The binder covers a surface of the target where a helix lies beside β-strands and their adjoining loops, presenting a mix of leucines, valines, polar groups and exposed backbone. The target is an aspartate/ornithine carbamoyltransferase carbamoyl-P binding domain-containing protein from Rhodoferax koreense, and the binder is a helical minibinder of 84 residues. All structures and binding outcomes described here come from computational prediction, not from measurement.

Target sequence: MMCARPHIDLHGLPSLSRLLASARGLRNAPARSVRRLALRGSHLGLLTREVDKASAERFCRAAEALGAHVSQVTPALTDSSLPADIDRLAGVLARLYSGIECQGIAPSLVGRIAAKSGVPVFAGLATPAHPLAEAVTAMGGEGSDEEKWIWLIQAVLLERIG

Starting binder sequence: SFKELHDELVQILILLAASGGDDENEDLIDELYDIIFKAKDLIRKGDPTDDDDRKLKKQYTKFIKKMKKRGFPPPDFEDLLEDD

Helix 1 of the binder runs from target strand residue V70 to target helix residue R88, while binder helix 2 lies over target R95, L96 and H43. Each round mutates the running best, which is initially the starting design.

## Round 1: D7N, I14L, K66E

In binder helix 1, D7 hydrogen-bonds to target S71, and I14 packs against target V73 and L89. K66, in helix 3, makes no steady contact. Together, D7N, I14L and K66E may render the binder less potent than the running best, according to the prediction. N7 keeps the hydrogen bond and L14 also reaches target V92, but binder K40 slips off target L96. With other contacts gained as well, the decline has no clear explanation.

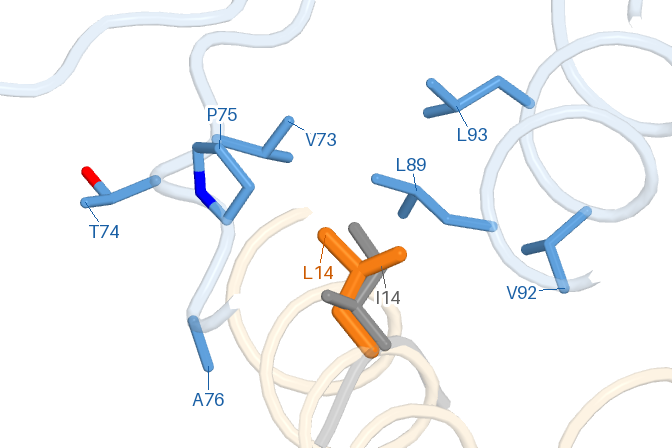
I14L near target V73, L89 and V92, with the old side chain in gray, the new one in orange and target residues in blue. Each close-up shows one of several predicted models, with close polar atoms joined by dashes; the text follows the consensus of the predictions, so the two can differ.

## Round 2: A18S, K40P

Binder A18 touches target L77. K40, in helix 2, lies against target H43 and L96 and hydrogen-bonds to the L96 backbone. With A18S and K40P introduced, predicted affinity falls sharply, and the binder cannot be placed reliably. Proline probably disrupts helix 2, although a hydroxyl beside a leucine may also be unfavorable.

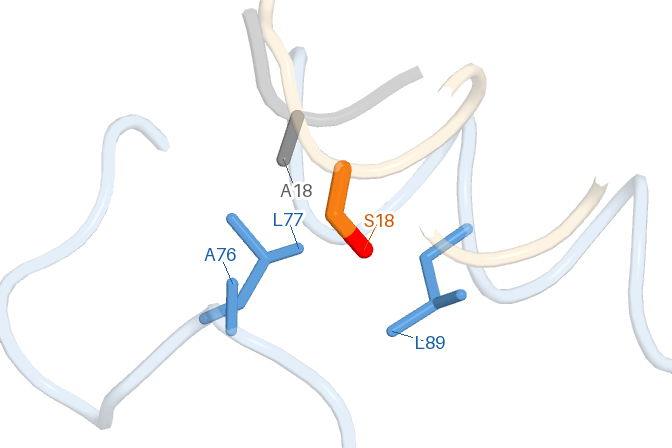
A18S beside target A76, L77 and L89.

## Round 3: Y33F, K40F, D50E

Binder Y33 rests on target R95 and L96, K40 spans target H43 and L96, and D50 has no steady partner. The Y33F/K40F/D50E variant is predicted to bind less strongly. F33 keeps its neighbors and adds target V92, whereas F40 retains only H43. A phenyl side chain cannot donate lysine's hydrogen bond, which is a plausible source of the loss.

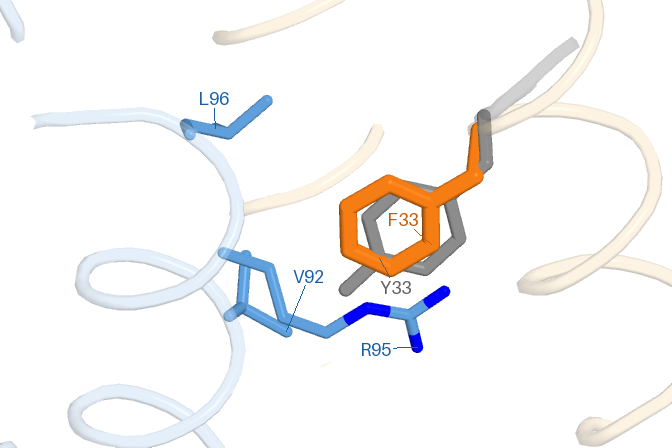
Y33F with target V92, R95 and L96.

## Round 4: F37Y, K40F, I43V

Along binder helix 2, F37 contacts target R95, K40 bridges target H43 and L96, and I43 touches target H43 and H69. In the model, the F37Y/K40F/I43V variant seems to bind less strongly than the running best. Y37 hydrogen-bonds to the R95 backbone, but F40 exchanges L96 for target Y97, and the shorter V43 reaches only H69. Binder D7 also leaves target S71, so the loss of established polar contacts may outweigh the gains.

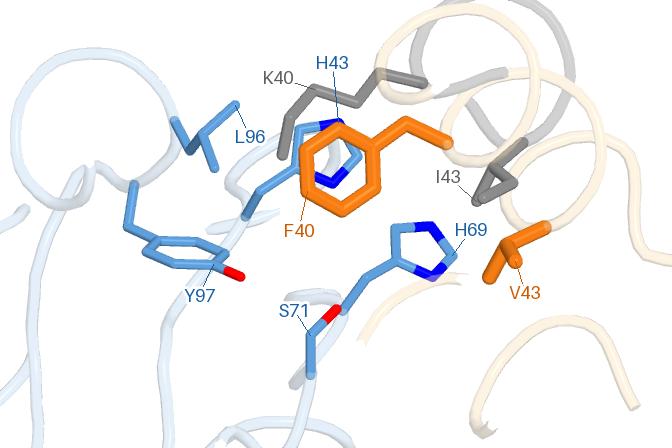
K40F and I43V among target H43, H69, L96 and Y97.

## Round 5: D7N, I14Y, Y33Q

Binder D7 pairs with target S71, I14 sits against target V73 and L89, and Y33 covers target R95 and L96. D7N, I14Y and Y33Q are predicted to make the binder far less potent, and no dependable binding mode emerges. Tyrosine may crowd the space at position 14, while glutamine removes a broad aromatic face at 33.

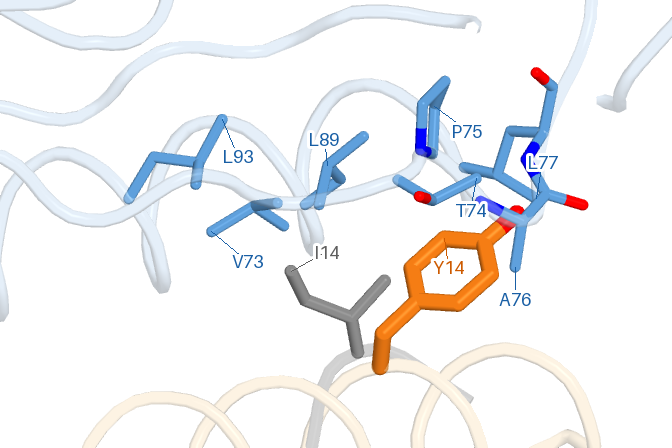
I14Y near target V73, L77 and L89, with the variant laid onto the earlier design's pose.

## Round 6: A18M, I43N

Binder A18 contacts target L77, and I43 lies on target H43 and H69. With A18M and I43N introduced, computed affinity holds about steady, and the running best is retained. M18 reaches target D85 and L89, while N43 only grazes H69 and binder K40 loses hold of target L96. A gain at one end of the interface may offset a loss at the other.

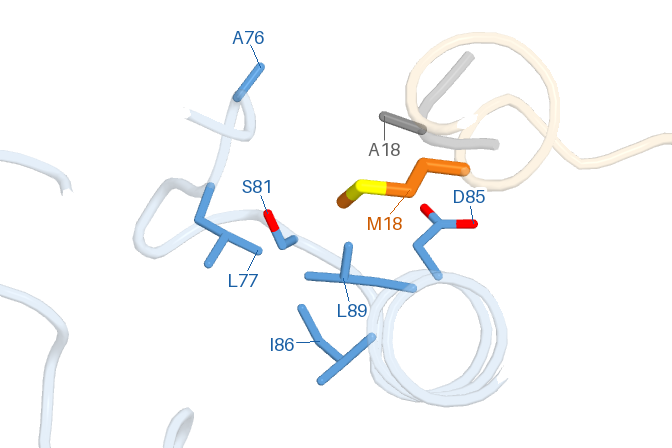
A18M near target L77, D85 and L89.

## Round 7: D7E, F37L

Binder D7 hydrogen-bonds to target S71, and F37 leans on target R95. The D7E/F37L variant probably binds less strongly, as modelled. The longer E7 shifts its hydrogen bond to the backbone of target Q72, and L37 finds no steady partner. Aspartate's shorter reach and phenylalanine's flat ring may each fit these sites better.

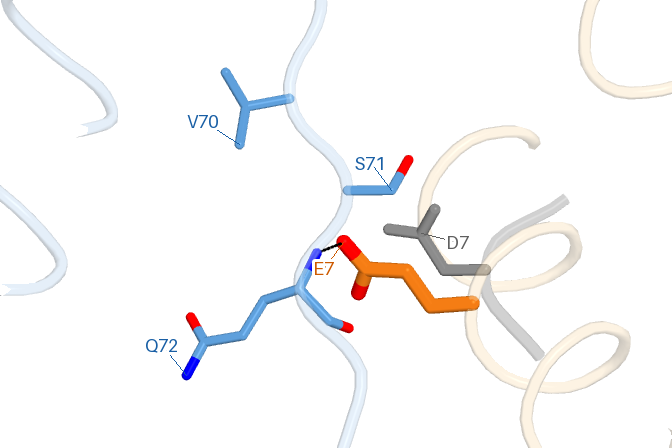
D7E beside target V70, S71 and Q72.

## Round 8: K3V, H6L, R44V

Binder K3 and R44 hydrogen-bond to the backbones of target V70 and G41, respectively, while H6 brushes target S71 and Y97. The K3V/H6L/R44V variant appears, by computation, to bind less strongly than the running best. V3 touches target H69, V44 touches G41, and L6 remains marginal. Nonpolar side chains cannot replace the hydrogen bonds, suggesting that these edges of the site prefer polar partners.

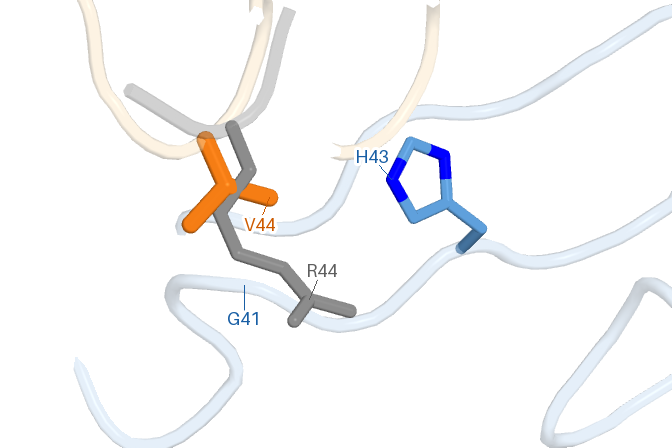
R44V next to target G41 and H43.

## Round 9: L15I, R44T

Binder L15 makes only glancing contact with target A76, and R44 bonds to the backbone of target G41. L15I and R44T may render the binder more potent, the prediction indicates, and this variant becomes the running best. I15 remains peripheral, but T44 hydrogen-bonds to target H43. Binder H6 also gains a bond to target S71, and F37 reaches target L96. A short hydroxyl side chain plausibly suits the histidine with less flexibility to surrender than arginine, although neither mutation is tested alone.

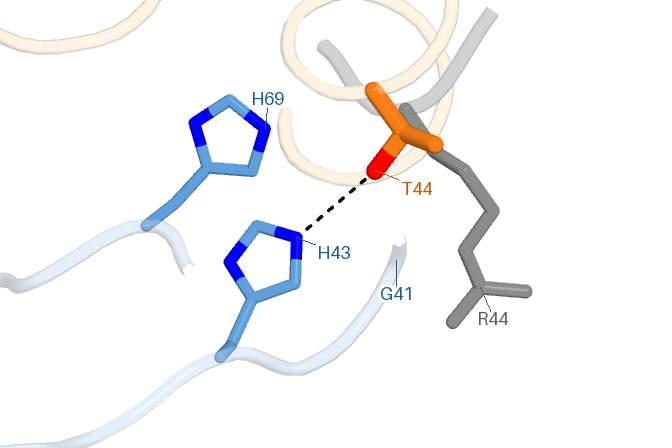
R44T with target G41, H43 and H69.

## Round 10: I15A, F37D

Binder I15 skims target A76, and F37 now covers target R95 and L96. With I15A and F37D introduced, modelled affinity falls. A15 makes no steady contact, and D37 forms a salt bridge with R95 in place of the ring's packing. An exposed ion pair, competing with water, may be worth less than the nonpolar contact it replaces.

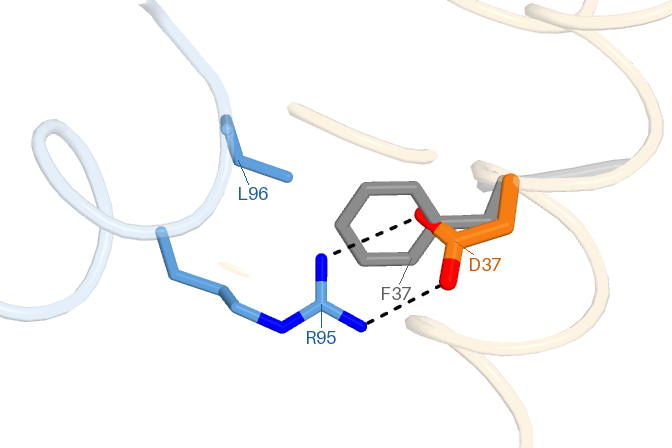
F37D facing target R95 and L96.

## Round 11: Q11V, I15L, Y33L

Binder Q11 lies against target T74 and hydrogen-bonds to its backbone, I15 is at the fringe near target A76, and Y33 covers target R95 and L96. The Q11V/I15L/Y33L variant is expected to bind far less strongly, and its placement is uncertain. Leucine is the original residue at 15, so the likelier causes are the missing amide at 11 and the missing ring at 33.

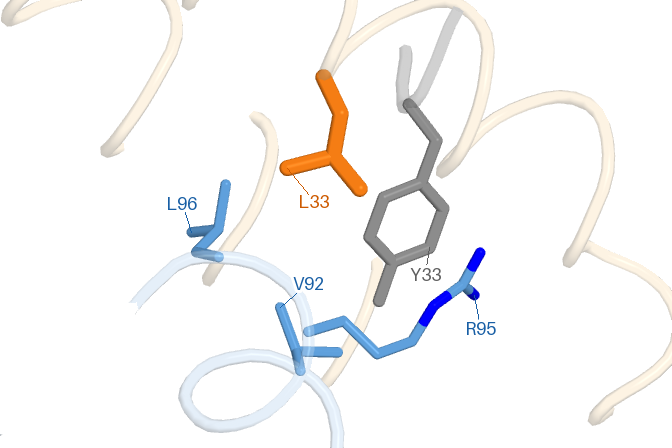
Y33L near target V92, R95 and L96.

## Round 12: Q11T, Y33Q

Binder Q11 again starts out bonded to target T74, and Y33 packed on target R95 and L96. The model suggests that the Q11T/Y33Q variant binds far less strongly than the running best, and it yields no trustworthy complex. Threonine may be too short to reach the backbone, and glutamine is probably a poor cover for leucine. Either change could be responsible.

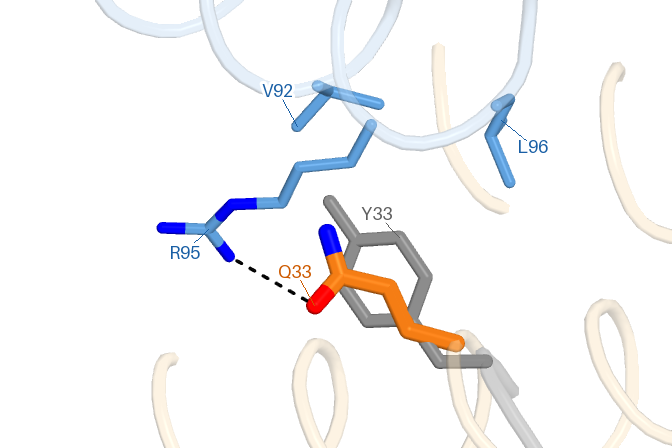
Y33Q near target V92, R95 and L96.

## Round 13: L13T, A18S, Y33F

Binder L13 packs against target V92, A18 against target L77, and Y33 against target R95 and L96. L13T, A18S and Y33F are predicted to leave the binder much less potent, without a well-defined position on the target. Because F33 keeps its contacts in round 3, suspicion falls on the hydroxyl groups introduced opposite nonpolar residues at 13 and 18.

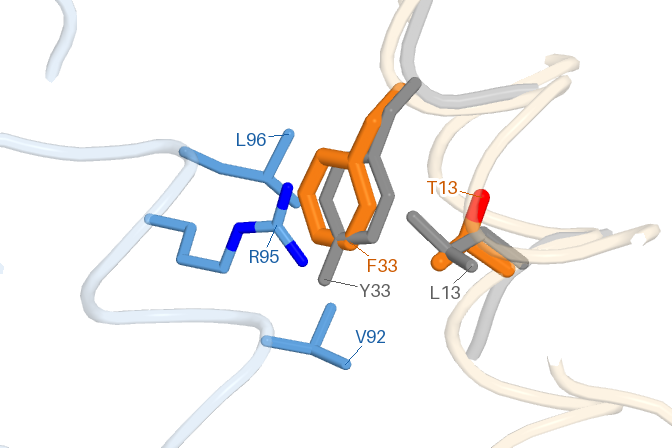
Y33F and L13T around target V92, R95 and L96.

## Round 14: V10S, A18L, K45S

Binder V10 nestles against target V73 and L96, A18 touches target L77, and K45 has no steady contact. With V10S, A18L and K45S introduced, predicted affinity drops steeply. L18 adds target D85 and R88, but S10 hardly meets the target, and binder F37 and K40 both lose packing on L96. A small polar residue at the nonpolar center probably loosens the surrounding interface.

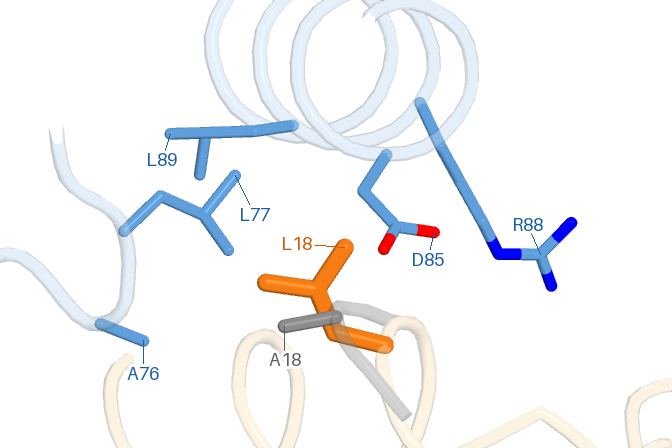
A18L among target L77, D85, R88 and L89.

## Round 15: K40W, T44H

Binder K40 contacts target H43 and L96, and T44 hydrogen-bonds to H43. The K40W/T44H variant probably binds far less strongly, according to the model. W40 lies on target H43 and H69, and H44 on target G41, but the hydrogen bonds from both positions disappear. Binder F37 and I43 also lose contacts, suggesting that the bulky rings disturb the seating of helix 2.

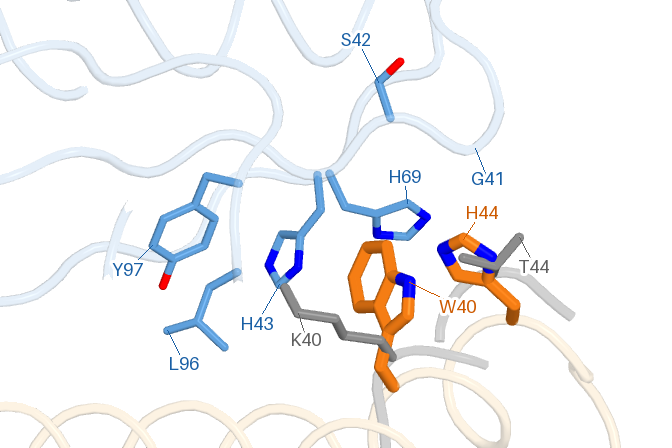
K40W and T44H near target G41, H43, H69 and L96.

## Round 16: Q11H, I15E

Binder Q11 bonds to the backbone of target T74, and I15 lightly touches target A76. It seems from the prediction that the Q11H/I15E variant binds less strongly than the running best. E15 stays marginal, while H11 has no steady contact. The rigid ring apparently cannot reproduce the reach of glutamine's amide.

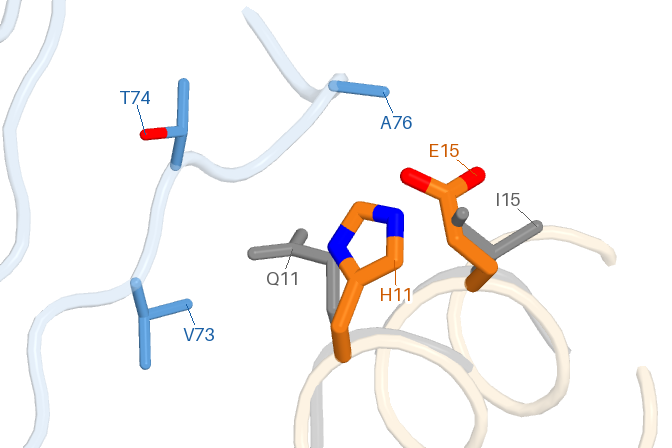
Q11H and I15E beside target V73, T74 and A76.

## Round 17: A18L, G20S, K66E

Binder A18 touches target L77, the backbone of loop residue G20 hydrogen-bonds to target R88, and K66 has no steady partner. A18L, G20S and K66E are predicted to render the binder more potent, and the variant becomes the running best. L18 spreads across target L77, D85 and R88, and binder L13 gains target L96, although the backbone bonds from binder residues 17 and 20 to R88 are lost. Leucine plausibly fills space that alanine leaves open. It makes the same contacts in round 14, where V10S may mask a benefit, but its contribution is never isolated.

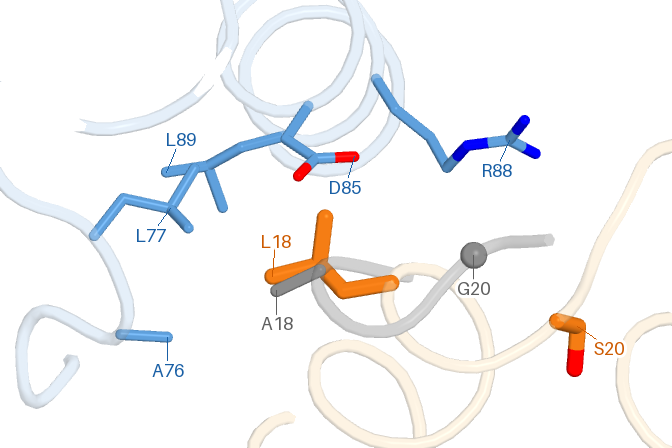
A18L and G20S near target L77, D85 and R88.

## Round 18: D7N, K55H

Binder D7 hydrogen-bonds to target S71, while K55, in helix 3, makes no steady contact. With D7N and K55H introduced, computed affinity falls. N7 only brushes target S71 and Q72, binder K3 loses its bond to target V70, and binder L13 and K40 lose packing on target L96. The carboxylate may be the more dependable acceptor, although asparagine does keep the bond in round 1.

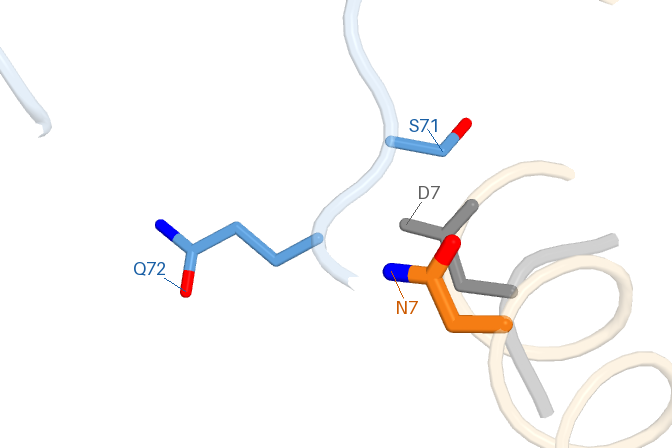
D7N beside target S71 and Q72.

## What the target wants

The best design is that of round 17, which carries L15I, A18L, G20S, R44T and K66E. It is predicted to bind far more strongly than the starting design, through a confidently modelled interface.

Final binder sequence: SFKELHDELVQILIILALSSGDDENEDLIDELYDIIFKAKDLITKGDPTDDDDRKLKKQYTKFIKEMKKRGFPPPDFEDLLEDD

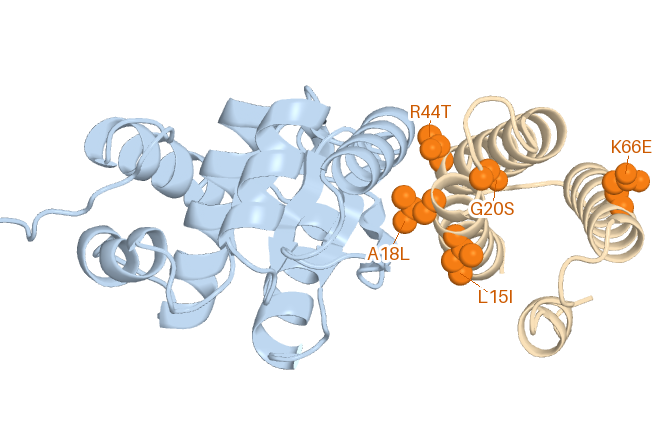
The final complex, with the target in pale blue, the binder in pale orange and side chains that differ from the start as orange spheres.

The predictions favor a nonpolar center, with binder V10, L13 and I14 covering target L89, V92 and L96, and L18 extending the contact to target L77, D85 and R88. Beside it, they favor aromatic rings at binder positions 33 and 37 against target R95 and L96, lysine at 40 to reach the L96 backbone, and isoleucine at 43 on target H43 and H69.

At the rim, they favor polar side chains of suitable length: binder K3 for the target V70 backbone, H6 and D7 for target S71, T44 for target H43, and D22 for a salt bridge with target R88. Glutamine also appears preferable at binder position 11, since every variant replacing it fares worse, even though its bond to target T74 is not among the final design's contacts.

The predictions disfavor variants with small polar residues at binder positions 10, 13 or 18, proline or large rings at 40, no ring at 33 or 37, or nonpolar replacements along the polar rim. Because every round combines mutations, each of these preferences remains an inference.